Engineer: The target is the PTS system fructose IIA component from Erysipelothrix, possibly one domain of it, and the binder is an 84-residue minibinder.
Target sequence: MIGIIVTGHGRFAEGLSSSVELIAGAQPQYKSVLFLEESGPEKLSSDLKEAIAEVNTGEGVLVFTDLKGGTPFKESVMIAMNHTDVHVLAGTNLPMLLEASLMRLSEPAIYDFAKSLAETGASQVELFEMPEAEEASDDFSDGI
Starting binder sequence: NKRRYLRDIRVAIRLLRSQLRGLGSSEAEARREVEEAISELERLLDELRRVGDDEEEAFRIYMRALEVYSRGSNAFRAVIRARQ

A model of the two together, with the target as the first chain:
Amino acid sequence: MIGIIVTGHGRFAEGLSSSVELIAGAQPQYKSVLFLEESGPEKLSSDLKEAIAEVNTGEGVLVFTDLKGGTPFKESVMIAMNHTDVHVLAGTNLPMLLEASLMRLSEPAIYDFAKSLAETGASQVELFEMPEAEEASDDFSDGI
Amino acid sequence: NKRRYLRDIRVAIRLLRSQLRGLGSSEAEARREVEEAISELERLLDELRRVGDDEEEAFRIYMRALEVYSRGSNAFRAVIRARQ
Repeated sequence: MIGIIVTGHGRFAEGLSSSVELIAGAQPQYKSVLFLEESGPEKLSSDLKEAIAEVNTGEGVLVFTDLKGGTPFKESVMIAMNHTDVHVLAGTNLPMLLEASLMRLSEPAIYDFAKSLAETGASQVELFEMPEAEEASDDFSDGI
Repeated sequence: NKRRYLRDIRVAIRLLRSQLRGLGSSEAEARREVEEAISELERLLDELRRVGDDEEEAFRIYMRALEVYSRGSNAFRAVIRARQ
């Protein structure tokens, strides 16, 4: 099945992956790669290459990153440029990872799957708005 | 196996319920499609619970559940695309 890598600044990957495990259980072909302050981009690149090789069984890998344009994103894109079966998402949230974990068995087209996951993630980002209150009643008693 | 399939179907139901909350009353057709998918997933979950050690039947129920999820989620995404 399609492999999953989660990477981001600090413990981003660890935090999201703990929620995935709580809700969806242990995931096969799934690795977290941390970008800690004491780590450099060289170590991050090496860890990403190792993790990608570990989870790729021939159906490709989705790499989920935090900030678009951040170091985890840039290092992942650099690797993906040399591998047609590696695709990178940014702005990762929990709905994206849950849907990825659920649907990766049935999705043969990894690029279209990645596009669908980005749509799901974006759709779940919202500001709560109070529902428009129905008029409870008009007071038609004009002092009757 | 069956334990994994049961868990995944429950995740699918949670995801569709979350998507359903994102649809307004003016999007009645999409709401009905998502609600229908949730109801069918609930039926498939019950059917899977009743499957004994027949692994082939359990897998068939699971694959059908993924198809039902995809249908509901696609109806939701179609509305999201139309808003843009």

Analyst: Every structure and outcome discussed here is a structure prediction model's opinion of the interface, not a laboratory measurement.

Engineer: The first mutant carries two changes, Q19Y on the binder's helix 1 and R77Y on its helix 3. What do the old residues do?

Analyst: Binder Q19 only grazes target E99 and Q124. Binder R77 does much more: it forms salt bridges with target E99 and E119, hydrogen-bonds to T120 and packs against S116 and E119. With both changed, the mutant is expected to be a much weaker binder, and the starting design stays the current lead. The model no longer settles on a confident pose. Tyrosine carries no positive charge to pair with the two glutamates, which may be part of the reason, but the changes came together and their effects can't be separated.

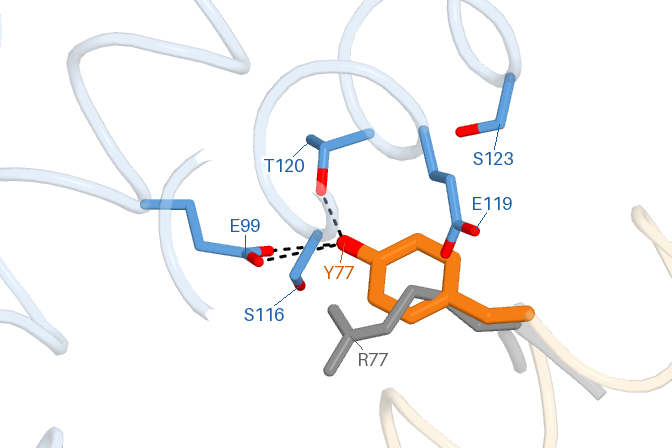
Close-up of R77Y, with the old side chain gray, the new one orange and target residues E99, S116, E119, T120 and S123 blue. Throughout, dashed lines are the polar contacts of just the one model drawn; only those that persist from model to model count as bonds in the text.

Engineer: Now R77K alone. The arginine has the same contacts as before, and lysine keeps the positive charge. Does that matter?

Analyst: Predicted binding is much stronger, so K77 is carried forward in the current lead. K77 keeps the salt bridge with target E99 and hydrogen-bonds to S116 and T120, but its salt bridge with E119 is gone. The retained charge probably helps, though the contacts don't explain why lysine should beat arginine by so much.

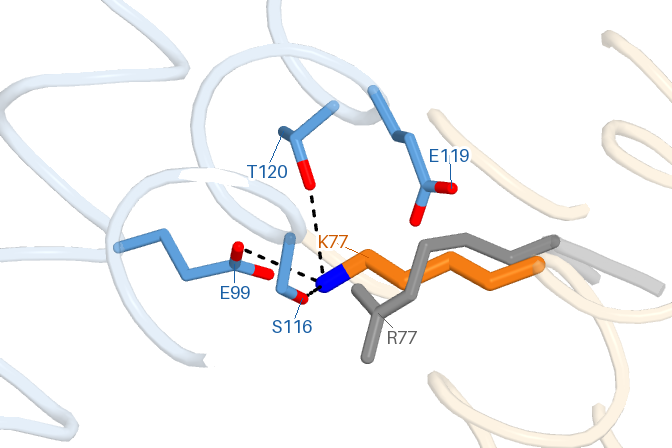
Close-up of R77K with target residues E99, S116, E119 and T120.

Engineer: Next are two neighbors on helix 3, Y69A and S70Y. Binder Y69 hydrogen-bonds to target E99 and packs against E99, L102 and M103, while binder S70 has only slight contact with M103. What happens when both change?

Analyst: The pair is predicted to be strongly deleterious, and the current lead is unchanged. The binder moves to a different pose, where A69 rests against target M81 and Y70 against target V77. Alanine is too small to replace what Y69 offered, a likely factor, but this mutant alone can't say which change displaces the binder.

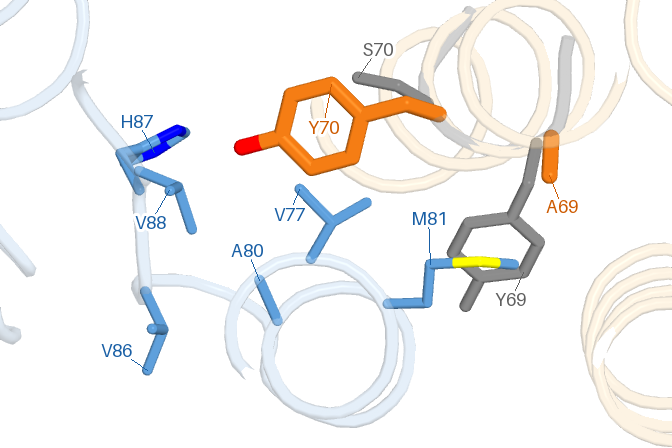
Close-up of Y69A and S70Y, the old binder laid onto the new pose, with target residues V77, A80, M81, V86, H87 and V88.

Engineer: On helix 1, V11 packs against target I23 and A24. V11F puts a larger nonpolar side chain there. Better grip, or too much bulk?

Analyst: The mutant is expected to be a far weaker binder, so V11 stays. The model finds no pose it trusts, and so gives no reliable new contacts. Phenylalanine's extra size is the likely problem, since both side chains are nonpolar.

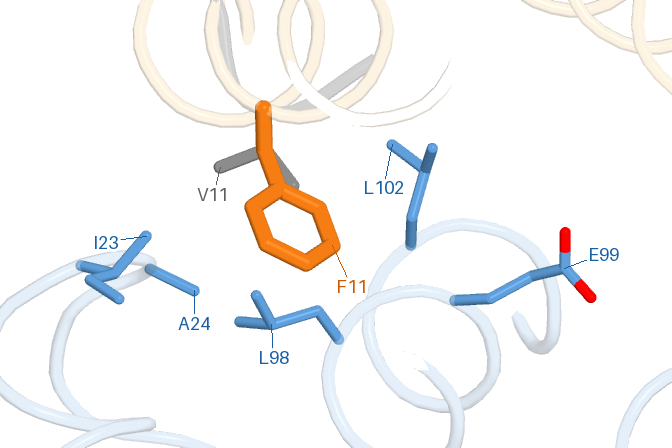
Close-up of V11F, the variant laid onto the earlier design's pose, with target residues I23, A24, L98, E99 and L102.

Engineer: Another double: D8E on helix 1 and R81Q on helix 3. What is at stake?

Analyst: Binder D8 packs against target L102, and binder R81 makes a salt bridge with target E119 and packs on it. Together the changes make predicted binding much weaker, and neither is kept. E8 now has only marginal contact with L102, and Q81 only marginal contact with E119. Glutamine is uncharged and can't form the salt bridge, which may contribute, but the two effects remain entangled.

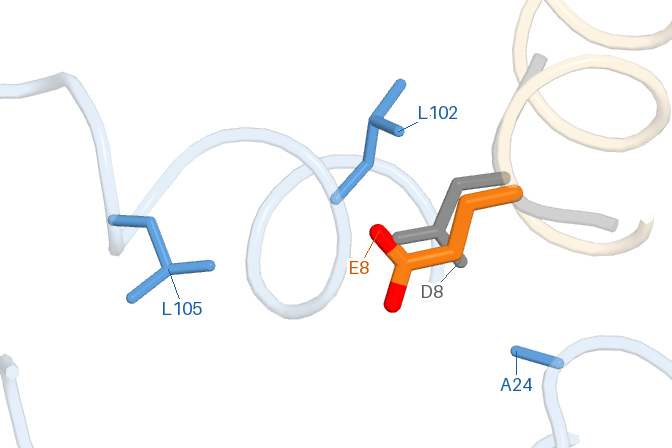
Close-up of D8E with target residues A24, L102 and L105.

Engineer: Back to V11, which sits against target I23 and A24. V11G goes the other way on size and removes the side chain. Does the site tolerate a gap?

Analyst: It doesn't appear to. V11G is predicted to be strongly deleterious, and the current lead keeps its valine. Again the model can't place the binder with confidence. Glycine has no side chain to fill the space, so with the phenylalanine result in mind, a medium-sized nonpolar residue seems to suit this spot.

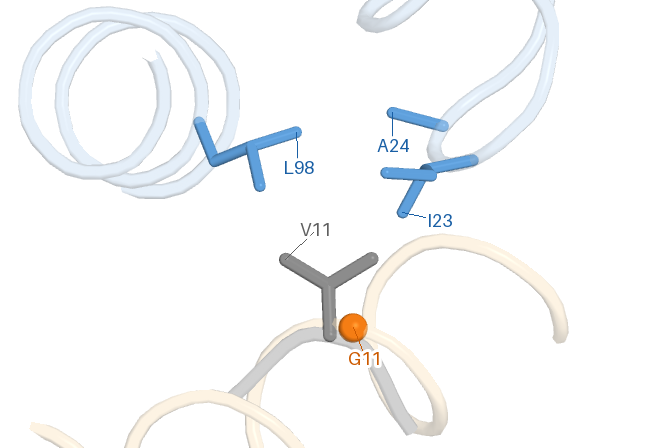
Close-up of V11G with target residues I23, A24 and L98.

Engineer: Y69L changes that tyrosine by itself. Leucine is still nonpolar and could face target L102 and M103, but it can't replace the hydrogen bond to E99. Which counts for more?

Analyst: The loss does, it seems: the mutant is expected to be a much weaker binder, and Y69 remains in the current lead. No reliable pose comes out. Leucine lacks both the aromatic ring and the hydroxyl group, so greasiness alone is probably not enough here.

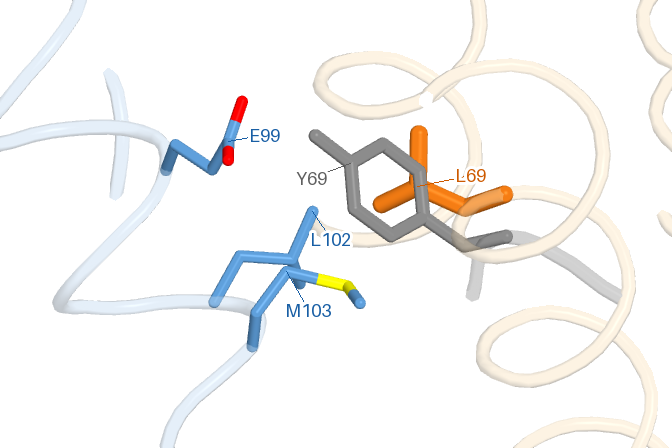
Close-up of Y69L with target residues E99, L102 and M103.

Engineer: Further along helix 3, I80 packs against target S123. What does I80W do?

Analyst: Predicted binding is much stronger, and W80 joins K77 in the current lead. The tryptophan packs against target E119, A122 and S123. Elsewhere, binder L66 now reaches M103, and K77 adds a hydrogen bond to the backbone of S116 and packing on E119. The larger side chain likely covers more of the target's surface.

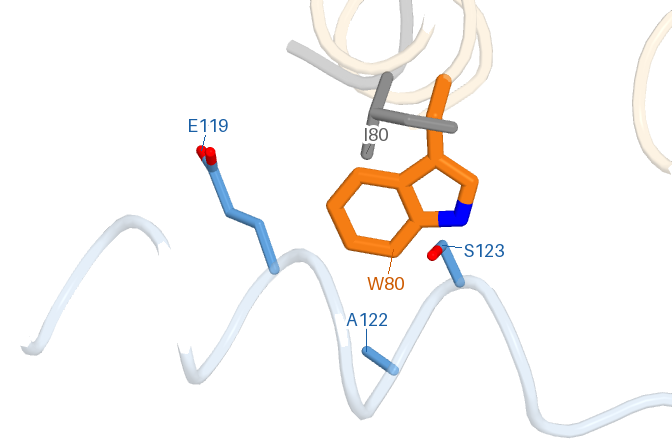
Close-up of I80W with target residues E119, A122 and S123.

Engineer: R7N, on helix 1, is next. Binder R7 hydrogen-bonds to the backbone of target A24 and packs against A24 and G25. Can a shorter, uncharged residue stand in?

Analyst: This one is predicted to be neutral, and the current lead keeps R7. N7 hydrogen-bonds to the backbone of target I23 and A24, although the packing is lost. Asparagine is polar too, which may be why it copes without the positive charge.

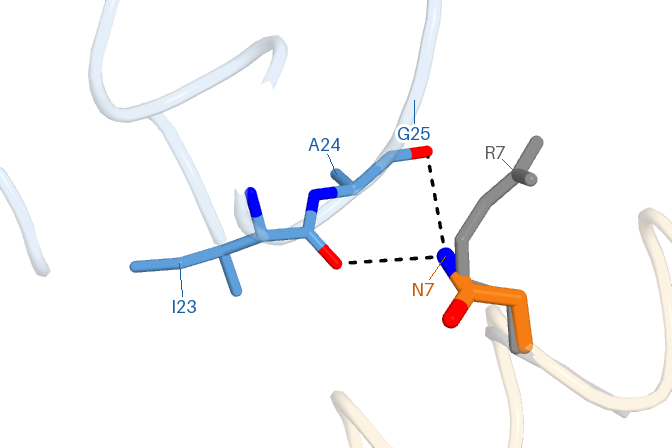
Close-up of R7N with target residues I23, A24 and G25.

Engineer: W80 packs against target E119, A122 and S123. W80H swaps it for a smaller, more polar aromatic ring. Is any ring good enough?

Analyst: Evidently not in the model's view: W80H is expected to be a much weaker binder, and W80 stays. H80 still packs against A122 and S123 but loses E119. Histidine's smaller size and greater polarity are plausible causes.

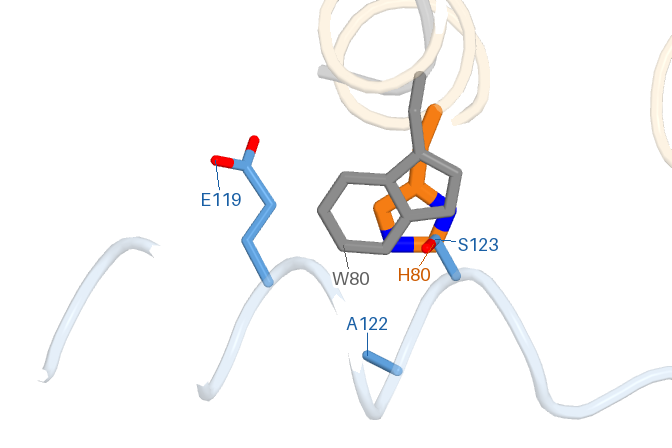
Close-up of W80H with target residues E119, A122 and S123.

Engineer: K77R restores the original arginine, now alongside W80. The lysine has a salt bridge with target E99, hydrogen bonds to T120 and to S116, including its backbone, and packing on E119 and T120. Does arginine still lag?

Analyst: Yes, predicted binding is weaker, though the drop is less severe than many above. K77 stays. R77 regains salt bridges with both E99 and E119 and keeps T120, but loses its hydrogen bonds to S116. Those bonds may favor lysine; an extra salt bridge evidently doesn't make up the difference.

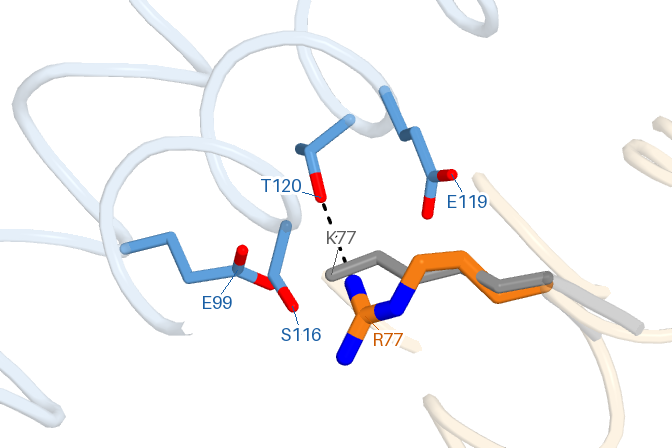
Close-up of K77R with target residues E99, S116, E119 and T120.

Engineer: Y69N tests the tyrosine again. Asparagine could still hydrogen-bond, but it has little to pack against target L102 and M103. Would polarity suffice?

Analyst: The change is predicted to be strongly deleterious, so Y69 is kept. The model offers no dependable pose. Asparagine is small and has no ring, so a polar group without tyrosine's bulk probably falls short.

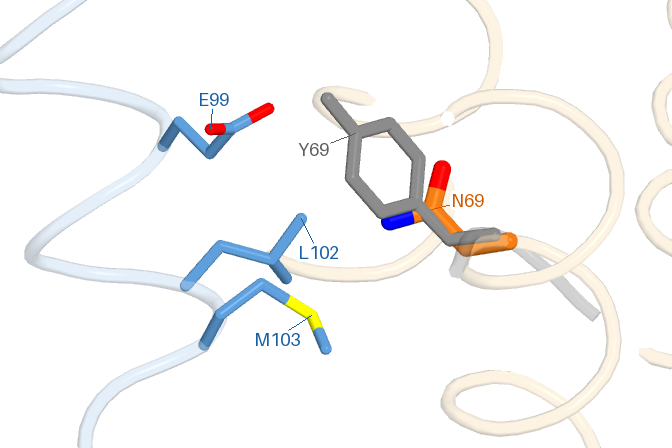
Close-up of Y69N, the variant laid onto the earlier design's pose, with target residues E99, L102 and M103.

Engineer: Now two changes on helix 1, D8M and Q19F. Binder D8 packs against target L102, and Q19 brushes E99, T120 and Q124. What do nonpolar side chains do at both places?

Analyst: The mutant is expected to be a stronger binder, and both changes enter the current lead. M8 packs against target A24, S101 and L102, while F19 packs against T120 and Q124. Binder R4 gains a hydrogen bond to Q27, and M63 and L66 now reach L105. In exchange, R7 loses its bond to the A24 backbone and K77 its packing on E119. More nonpolar contact is a reasonable explanation, but neither change can claim the credit alone.

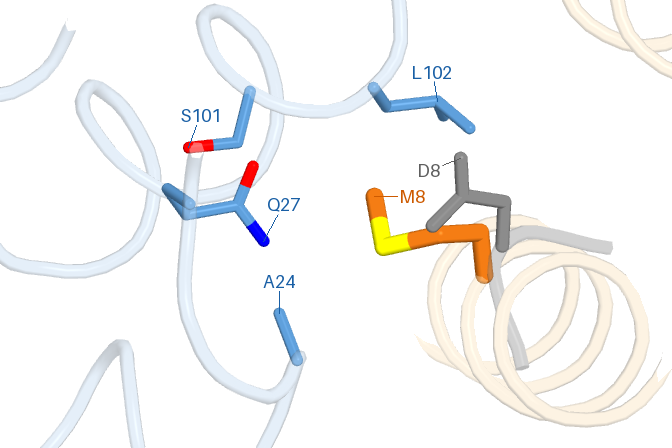
Close-up of D8M with target residues A24, Q27, S101 and L102.

Engineer: S70A, on helix 3, is a small change where the serine just touches target M103. Is anything lost?

Analyst: Nothing noticeable; it is predicted to be neutral, and S70 stays. A70 has the same slight contact with M103. The serine's hydroxyl probably contributes little here.

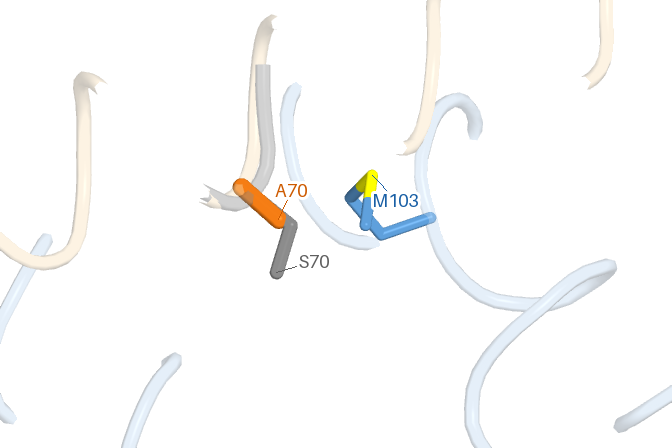
Close-up of S70A with target residue M103.

Engineer: K77E reverses the charge. The lysine still has its salt bridge with target E99, its hydrogen bonds to S116 and T120, and packing on T120. How does glutamate fare?

Analyst: Predicted binding is much weaker, and K77 remains. No pose is predicted with confidence. A negative side chain near target E99 and E119 would be expected to repel them.

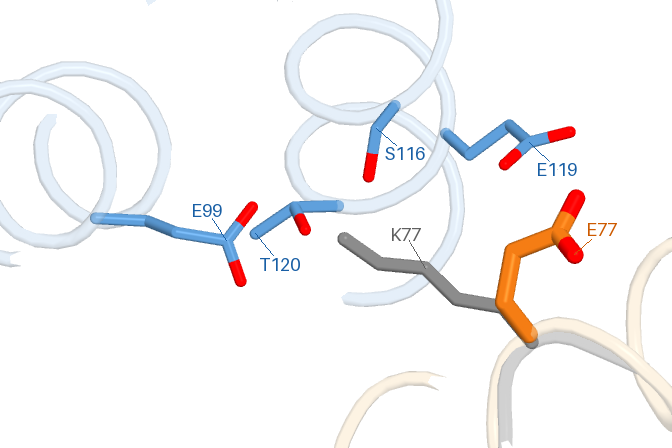
Close-up of K77E, the variant laid onto the earlier design's pose, with target residues E99, S116, E119 and T120.

Engineer: On helix 1, S18 hydrogen-bonds to target Q124. S18Q offers a longer polar side chain. Does it hold on?

Analyst: Only loosely, yet the mutant is expected to bind about as well as the current lead, which keeps S18. Q18 has just a faint contact with Q124. That hydrogen bond may be worth little overall.

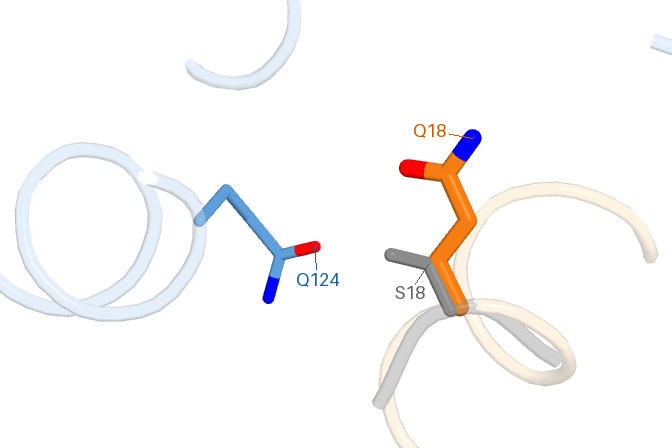
Close-up of S18Q with target residue Q124.

Engineer: And S73A, on helix 3, where the serine lightly touches target E99?

Analyst: It is predicted to make no real difference, so S73 stays. A73 touches E99 just as lightly. Binder R21 picks up a salt bridge with target D142, but the overall prediction doesn't improve, and the contacts don't show why.

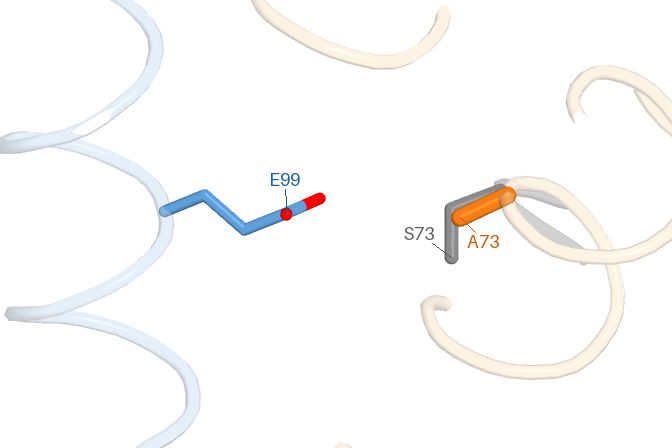
Close-up of S73A with target residue E99.

Engineer: Which design comes out on top overall?

Analyst: The one carrying R77K, I80W, D8M and Q19F. It is predicted to be a far stronger binder than the starting design.
Final binder sequence: NKRRYLRMIRVAIRLLRSFLRGLGSSEAEARREVEEAISELERLLDELRRVGDDEEEAFRIYMRALEVYSRGSNAFKAVWRARQ

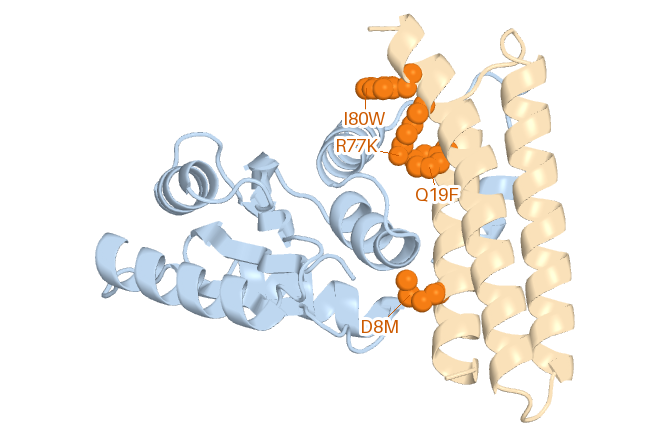
The whole final complex, with the target pale blue, the binder pale orange and the side chains that differ from the start shown as orange spheres.

Engineer: So what does this target want from a binder?

Analyst: The predictions favor two binder helices, 1 and 3, that combine nonpolar packing with a few well-placed polar contacts. On helix 3, position 69 wants tyrosine, which pairs a ring against target L102 and M103 with a hydrogen bond to E99; leucine and asparagine each fail alone. Position 77 wants a positive charge near E99 and E119, with lysine preferred to arginine and glutamate to be avoided. Position 80 wants a large, nonpolar aromatic: tryptophan is favored over both isoleucine and histidine.

On helix 1, position 11 wants a mid-sized nonpolar residue against I23 and A24, since both phenylalanine and glycine fail. Methionine at position 8 and phenylalanine at 19 are favored as a pair, their separate contributions unknown. R81 pairs with E119 and is best left alone, though its only test came with D8E.

Engineer: And where is there freedom?

Analyst: Positions 7, 18, 70 and 73 tolerate the single changes tried, so they look like places to adjust other properties. That tolerance covers only those substitutions: S70Y, for instance, was seen only beside Y69A, in a mutant that failed. Above all, the predictions advise against removing the ring at 69, reversing the charge at 77, or overfilling or emptying the space at 11.